# Exploring a nanobody interface with a DUF5606 protein

The target is a DUF5606 domain-containing protein from Chitinophagaceae.

Target sequence: MVYSKLISITGLPGLFEMVGSKTDGAIVRSLEDKTTKFVSSRVHNFSHLESIEVYTVRENVNLVEVFQAMDKSKEKVPAENDAKAVKAYFEKVYADMDFDRVYASDMKKMVKWFNILKANAVELKLSEEETEENEG

Starting nanobody: QVQLQESGGGLVQAGGSLRLSCAASGNVSSISRMGWYRQAPGKEREFVAGIKGGDTFYADSVKGRFTISRDNAKNTVYLQMNSLKPEDTAVYYCAAVDRRFNNRYWGQGTQVTVSS

The predicted pose of the binder on its target:
């Protein structure tokens, strides 16, 4: 299961793997229960995890870097619904995060998604997209 | 965080028209999709229309009667509602979706009442 194929869908909990595209939506597989279904893009918005950036007090970083920091940390991941604990956790684990622009709802999703990614043994790595050095 | 403010609701006779507006403020650069939902008393909030980039989407019950449009410079969406029916009576909510985390933000709603 590849990080680059993972999406979130408005109104549906959890994370999904995009299995196929159609003109009016996508066929997706739930990471939580492994069921496959069609989801309409008419009603739902899809967001690819690997294109998500997180505000920092310096330059923005890809969300995968936050997940990597969470994976390396010895700090216990808090319950996602405990907003105070979640913020305190990120203040320790990713101190450069811009807490004025990264909201509690964003951090709650980071915790929820991290737990799903770990439960599914997803490698926390972006797809290859860099320009080769032998070309300009 | 994104704030949404609806306007343009009111009372109208069946067959009439209304135009709703929804102005977005705050961190508007992260908005990927905006739209309209409605909720009649005792019913679930239901999708009415959406706009993402240049693409528009409509519930079957409003196709051909309602038109969603967007002024990107003003971060404002509009819902032109024509040929209104009593069953269109509801509180209309503006919604915006953050392209990063798919968080959905709601306005306070505006009442539309269609009398026969």
């Amino acid at each position: 299961m590849v990080y680059s194929k993972l999406i979130s869908i408005t109104g549906l909990p959890g994370l999904f793997e995009m299995v196929g595209s159609k003109t009016d939506g996508a066929i997706v597989r739930s990471l939580e229960d492994k069921t496959t279904k069609f989801v309409s893009s008419r009603v739902h918005n899809f967001s690819h995890l690997e294109s998500i950036e997180v505000y920092t007090v310096r330059e923005n970083v890809n969300l995968v870097e936050v997940f990597q920091a969470m994976d390396k940390s010895k700090e216990k991941v808090p319950a996602e619904n405990d907003a105070k604990a979640v913020k305190a956790y990120f203040e320790k684990v990713y101190a450069d995060m811009d807490f004025d622009r990264v909201y509690a709802s964003d951090m709650k999703k980071m915790v929820k998604w991290f737990n799903i990614l770990k439960a599914n043994a997803v490698e926390l790595k972006l797809s290859e997209e860099e320009t080769e050095e032998n070309e300009g | 965080q994104v704030q949404l403010q609806e306007s343009g609701g009111g009372l109208v006779q069946a067959g009439g028209s209304l135009r709703l507006s929804c102005a977005a403020s705050g961190n508007v650069s992260s908005i990927s999709r905006m739209g309209w939902y409605r909720q009649a008393p005792g019913k679930e909030r239901e999708f009415v229309a959406g706009i993402k980039g240049g693409d528009t989407f409509y519930a079957d019950s409003v196709k051909g009667r309602f038109t969603i449009s967007r002024d990107n410079a003003k971060n404002t969406v509009y819902l032109q509602m024509n040929s209104l029916k009593p069953e269109d009576t509801a509180v209309y909510y503006c919604a915006a979706v953050d392209r990063r985390f798919n968080n959905r933000y709601w306005g306070q709603g505006t009442q539309v009442t269609v009398s026969s």

All structures and binding outcomes here are computed predictions, not measurements.

## 1. Y58->N/F101->L

The binder's Y58, in CDR2, makes a backbone hydrogen bond to target R42. Its F101, in CDR3, nestles among target I52, L63, D106, K109, M110 and W113, with a backbone hydrogen bond to K109. What happens when both aromatic rings go?

Result: Predicted binding is far weaker than for the starting design, and no reliable binding mode emerges. Leucine may fit the largely hydrophobic pocket poorly, but either change could be responsible.

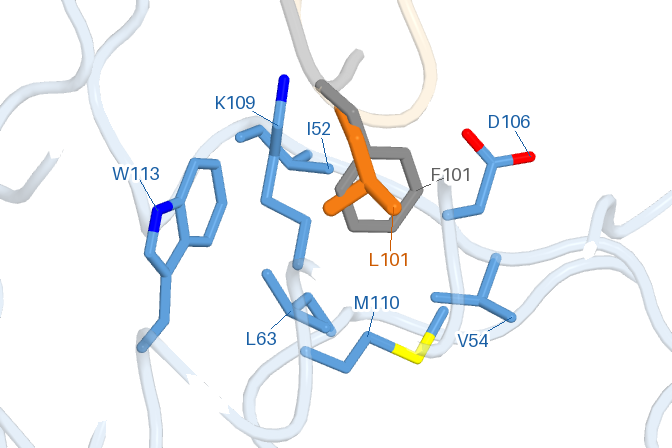
F101->L near target I52, L63, M110 and W113, with the old side chain gray, the new one orange and target residues blue. Each close-up shows one of several predicted models, with close polar atoms joined by dashes; the description keeps to bonds found in a majority of the models.

## 2. R100->S/N103->S

In CDR3, R100 forms a salt bridge with target D106, lies against Y55, and hydrogen-bonds to S47 and the E53 backbone. Binder N103 hydrogen-bonds to target D106 and K109. How do serines fare here?

Result: This mutant scores far below the start and cannot be placed with confidence. Short, neutral serine cannot supply the salt bridge and may not reach the other partners.

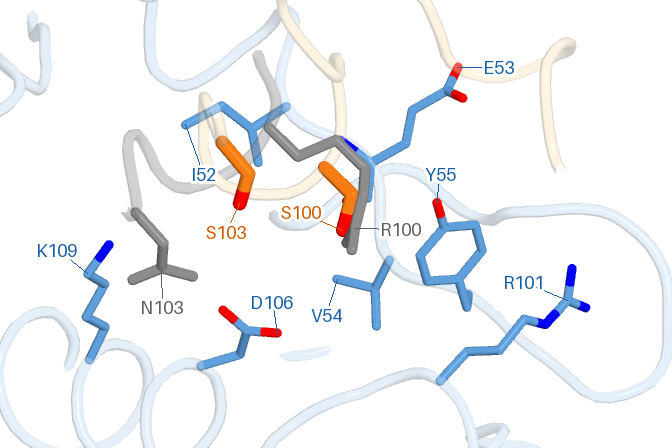
R100->S/N103->S with target E53, Y55, D106 and K109.

## 3. F57->M

The ring of F57, in CDR2, rests against R42 in a target loop. What does a flexible methionine do in its place?

Result: The change is predicted to impair binding severely, leaving the complex uncertain. Methionine can also pack against arginine, so the contacts do not explain so large a loss.

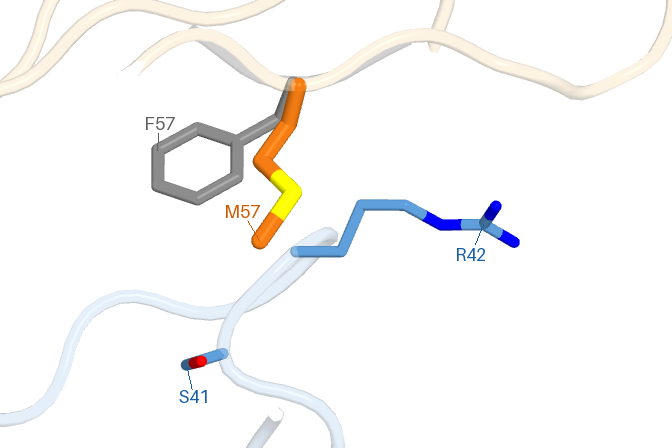
F57->M, overlaid on the earlier design's pose, beside target S41 and R42.

## 4. N102->S/N103->S

N102, in CDR3, hydrogen-bonds to the side chains and backbones of target S8 and N45, touches T10 and S47, and bonds to K109 through its own backbone. Its neighbor N103 engages target D106 and K109. What if both shrink but stay polar?

Result: The pair is expected to hurt greatly, and the model finds no dependable arrangement. An asparagine amide donates and accepts hydrogen bonds through separate atoms, a geometry that a hydroxyl probably cannot copy.

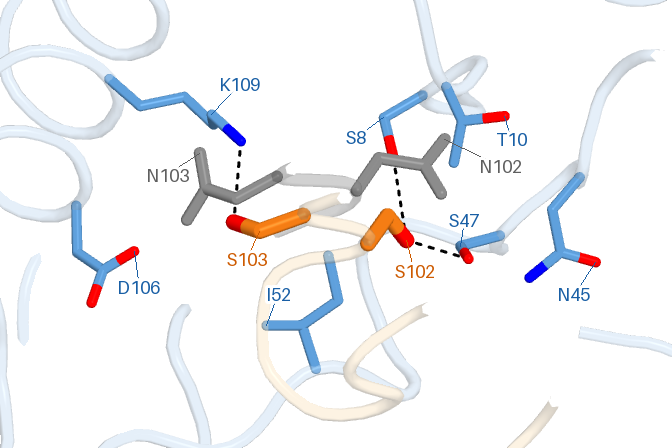
N102->S/N103->S among target S8, N45, D106 and K109.

## 5. R100->N/N102->Y

Binder R100 pairs with target D106, while binder N102 links target S8 and N45. What follows from making the first neutral and the second aromatic?

Result: Predicted binding is much weaker, with no trustworthy contacts to inspect. The missing charge, crowding by tyrosine, or both could account for it.

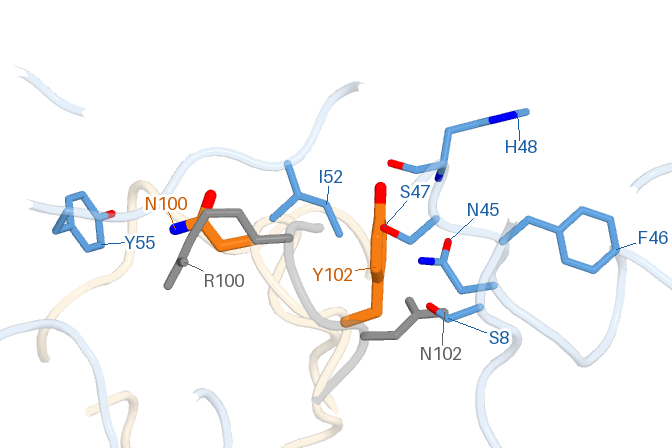
R100->N/N102->Y, overlaid on the earlier pose, near target S8, N45, S47 and Y55.

## 6. F101->P

Binder F101 occupies the pocket lined by target L63, M110 and W113, and its backbone bonds to K109. How does proline compare?

Result: It scores far below the start, and its placement is unresolved. Proline probably leaves much of the pocket empty, and its constrained backbone may distort CDR3.

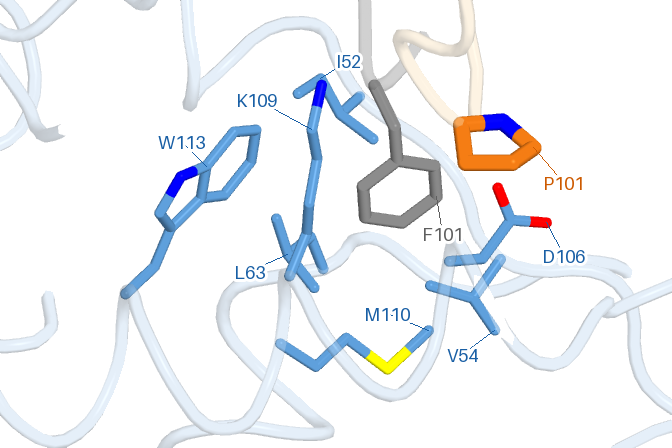
F101->P, overlaid on the earlier pose, with target L63, K109, M110 and W113.

## 7. N27->L

N27, in CDR1, hydrogen-bonds to Y103 in a target loop. What is the effect of a nonpolar side chain of similar size?

Result: Predicted binding is essentially unchanged, so the start remains the best design so far. L27 lies against target Y103, suggesting that packing can stand in for the hydrogen bond.

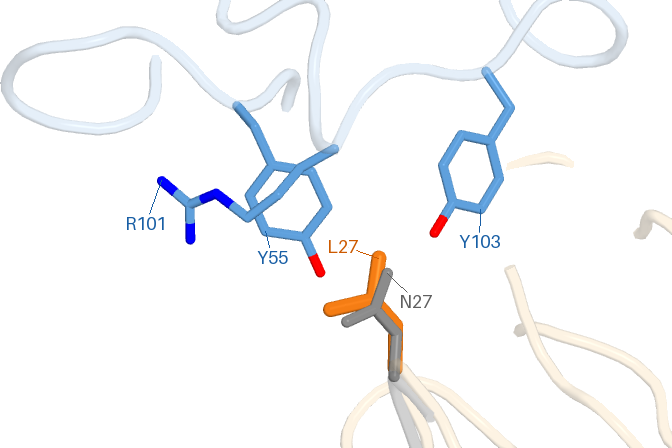
N27->L near target Y55, R101 and Y103.

## 8. N102->K/N103->L

Binder N102 bonds to target S8 and N45, and binder N103 to D106 and K109 on a target helix. What do lysine and leucine make of these sites?

Result: Together they are expected to reduce affinity sharply, and no convincing complex forms in the model. Lysine may bring unwelcome positive charge near target K109, while leucine's side chain cannot hydrogen-bond.

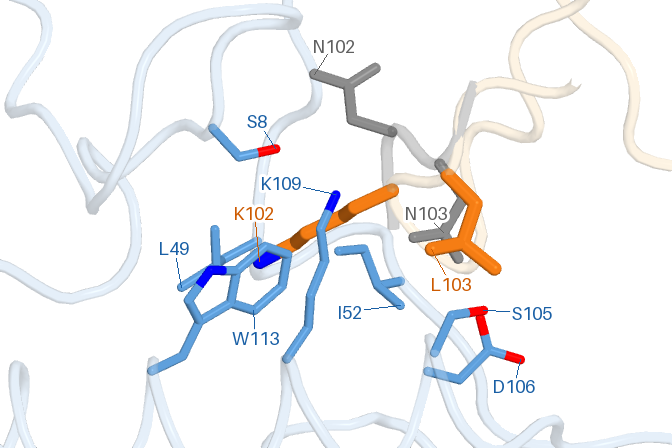
N102->K/N103->L, overlaid on the earlier pose, with target S8, D106, K109 and W113.

## 9. R104->Q

R104, in CDR3, only grazes target G11. Does exchanging it for neutral glutamine matter?

Result: Predicted binding is far stronger, and this mutant becomes the best design so far. Q104 merely brushes target T10 and G11, but the binder's framework gains contacts: Y37 hydrogen-bonds to the target V43 backbone, and F47 meets target R42. Shedding bulk or charge may let the nanobody settle more favorably, since Q104's own contacts explain little.

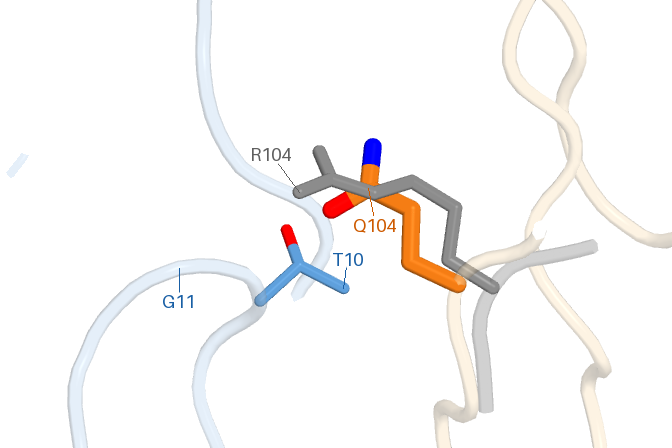
R104->Q beside target T10 and G11.

## 10. N102->L

With Q104 carried forward, binder N102 still bridges target S8 and N45. What happens when leucine keeps roughly its size without its polarity?

Result: The change is expected to hurt badly, and the binding mode becomes uncertain. This mutant isolates position 102 and suggests that the amide's hydrogen bonds are what the site needs.

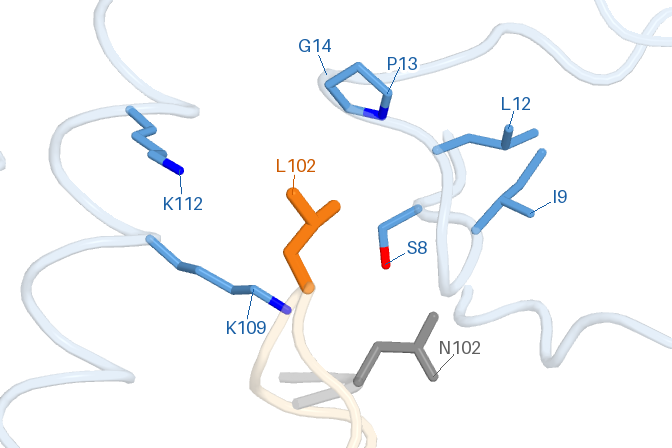
N102->L, overlaid on the earlier pose, near target S8, I9, L12 and K109.

## 11. R33->F

R33, in CDR1, hydrogen-bonds to the backbone of target S41 and R42 and leans on N45. How does this target loop respond to an aromatic ring?

Result: The mutant scores far below the best design so far, with no reliable placement. Phenylalanine's ring offers no hydrogen-bond donors to the loop's carbonyls, which is a likely cause.

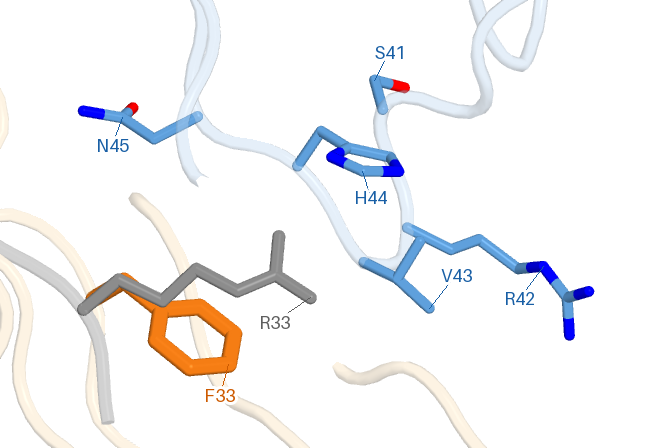
R33->F along target S41, R42, V43, H44 and N45.

## 12. R33->N/N103->T

Binder R33 reaches the backbone of target S41 and R42, while binder N103 bonds to target D106 and K109. What if both become smaller polar residues?

Result: These changes are predicted to impair binding heavily. N33 hydrogen-bonds to target N45 instead, and T103 keeps only the bond to target K109. Binder N102 also loses its packing against target T10. Shorter reach probably costs more than is gained as binder D98 leaves the like charge of target D106, though neither change is tested alone.

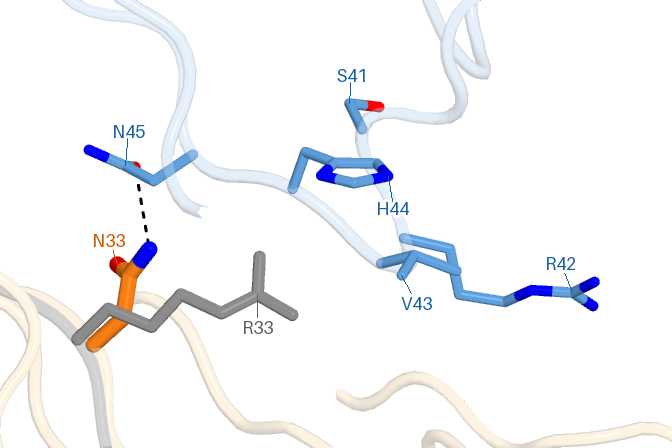
R33->N with target S41, R42 and N45.

## 13. N27->K/F57->M

Binder N27 now both hydrogen-bonds to and rests against target Y103, and binder F57 sits on target R42. What do lysine and methionine do together?

Result: The pair is expected to enhance affinity, and both changes join Q104 in the best design so far. K27 packs against target Y103, and M57 against target R42, but these contacts do not explain the gain. Because F57->M alone scores far below the start, its effect seems to depend on context, perhaps on Q104 or K27.

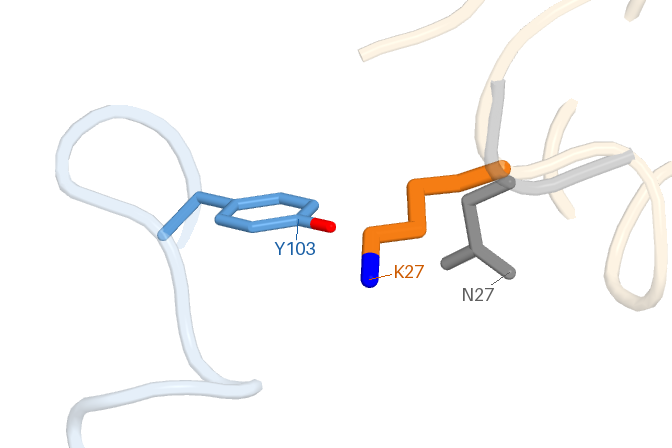
N27->K beside target Y103.

## 14. R99->H/F101->M

In CDR3, R99 makes only glancing contact with target S47, whereas F101 fills the pocket around target L63, M110 and W113. How do histidine and methionine compare?

Result: This mutant is predicted to improve binding, and both changes are kept. H99 has no consistent target contact. M101 loses target I52 but retains the other pocket contacts and the backbone bond to K109. Flexible methionine may adapt well to the pocket, or removing the charge of R99 may help; the two effects cannot be separated.

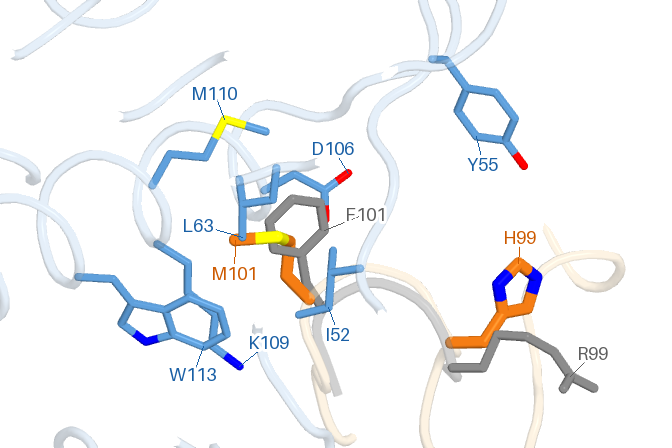
R99->H/F101->M with target I52, Y55, L63, M110 and W113.

## 15. M101->F/N103->G

Binder M101 sits in the hydrophobic pocket, and binder N103 holds target D106 and K109. What if phenylalanine returns while position 103 loses its side chain?

Result: Predicted binding is far weaker, no credible complex emerges, and neither change is kept. Phenylalanine suits earlier designs, so glycine is the likelier cause: it removes side-chain hydrogen bonds and may loosen CDR3.

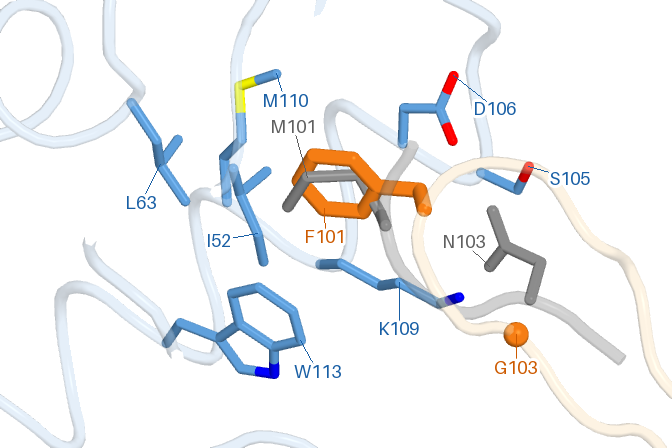
M101->F/N103->G among target L63, D106, K109, M110 and W113.

## The final design and what this target wants

The best design overall is mutant 14, which carries N27->K/F57->M/R99->H/F101->M/R104->Q. It scores far above the start, and its interface is predicted with confidence.

Final sequence: QVQLQESGGGLVQAGGSLRLSCAASGKVSSISRMGWYRQAPGKEREFVAGIKGGDTMYADSVKGRFTISRDNAKNTVYLQMNSLKPEDTAVYYCAAVDHRMNNQYWGQGTQVTVSS

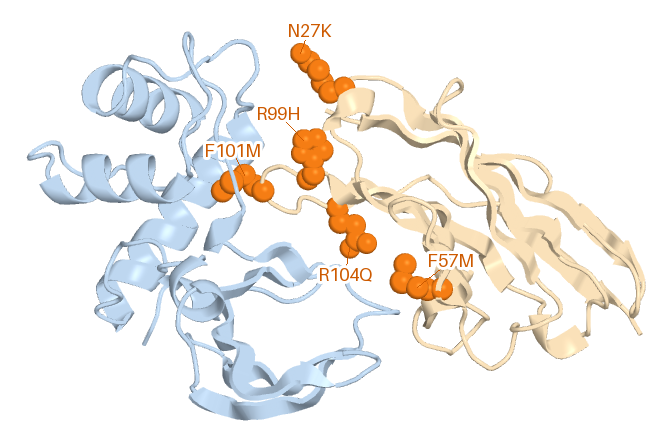
The final complex, with the target pale blue, the binder pale orange and side chains that differ from the start as orange spheres.

The predictions favor a CDR3 that combines hydrophobic packing with precise polar contacts. Binder position 101 suits methionine or phenylalanine against target L63, M110 and W113. Asparagine is favored at 102 for target S8 and N45, and probably at 103 for target D106 and K109. Binder R100 supplies a salt bridge to target D106, although R100 and N103 are only changed alongside other residues.

At the target loop from S41 to N45, the predictions favor the long hydrogen-bond donor R33 on the binder. Binder Y37, F47, K52, M57, Y58 and D60 also contact this loop. Position 27 is more permissive, accepting varied side chains beside target Y103.

The changes to avoid are proline at 101, a nonpolar replacement at 33 or 102, and probably any loss of the amide at 103. Methionine at 57 needs judging in context. The largest predicted gain comes from neutral glutamine in place of arginine at 104, so residues at the edge of the interface deserve attention while the central hydrogen bonds stay intact.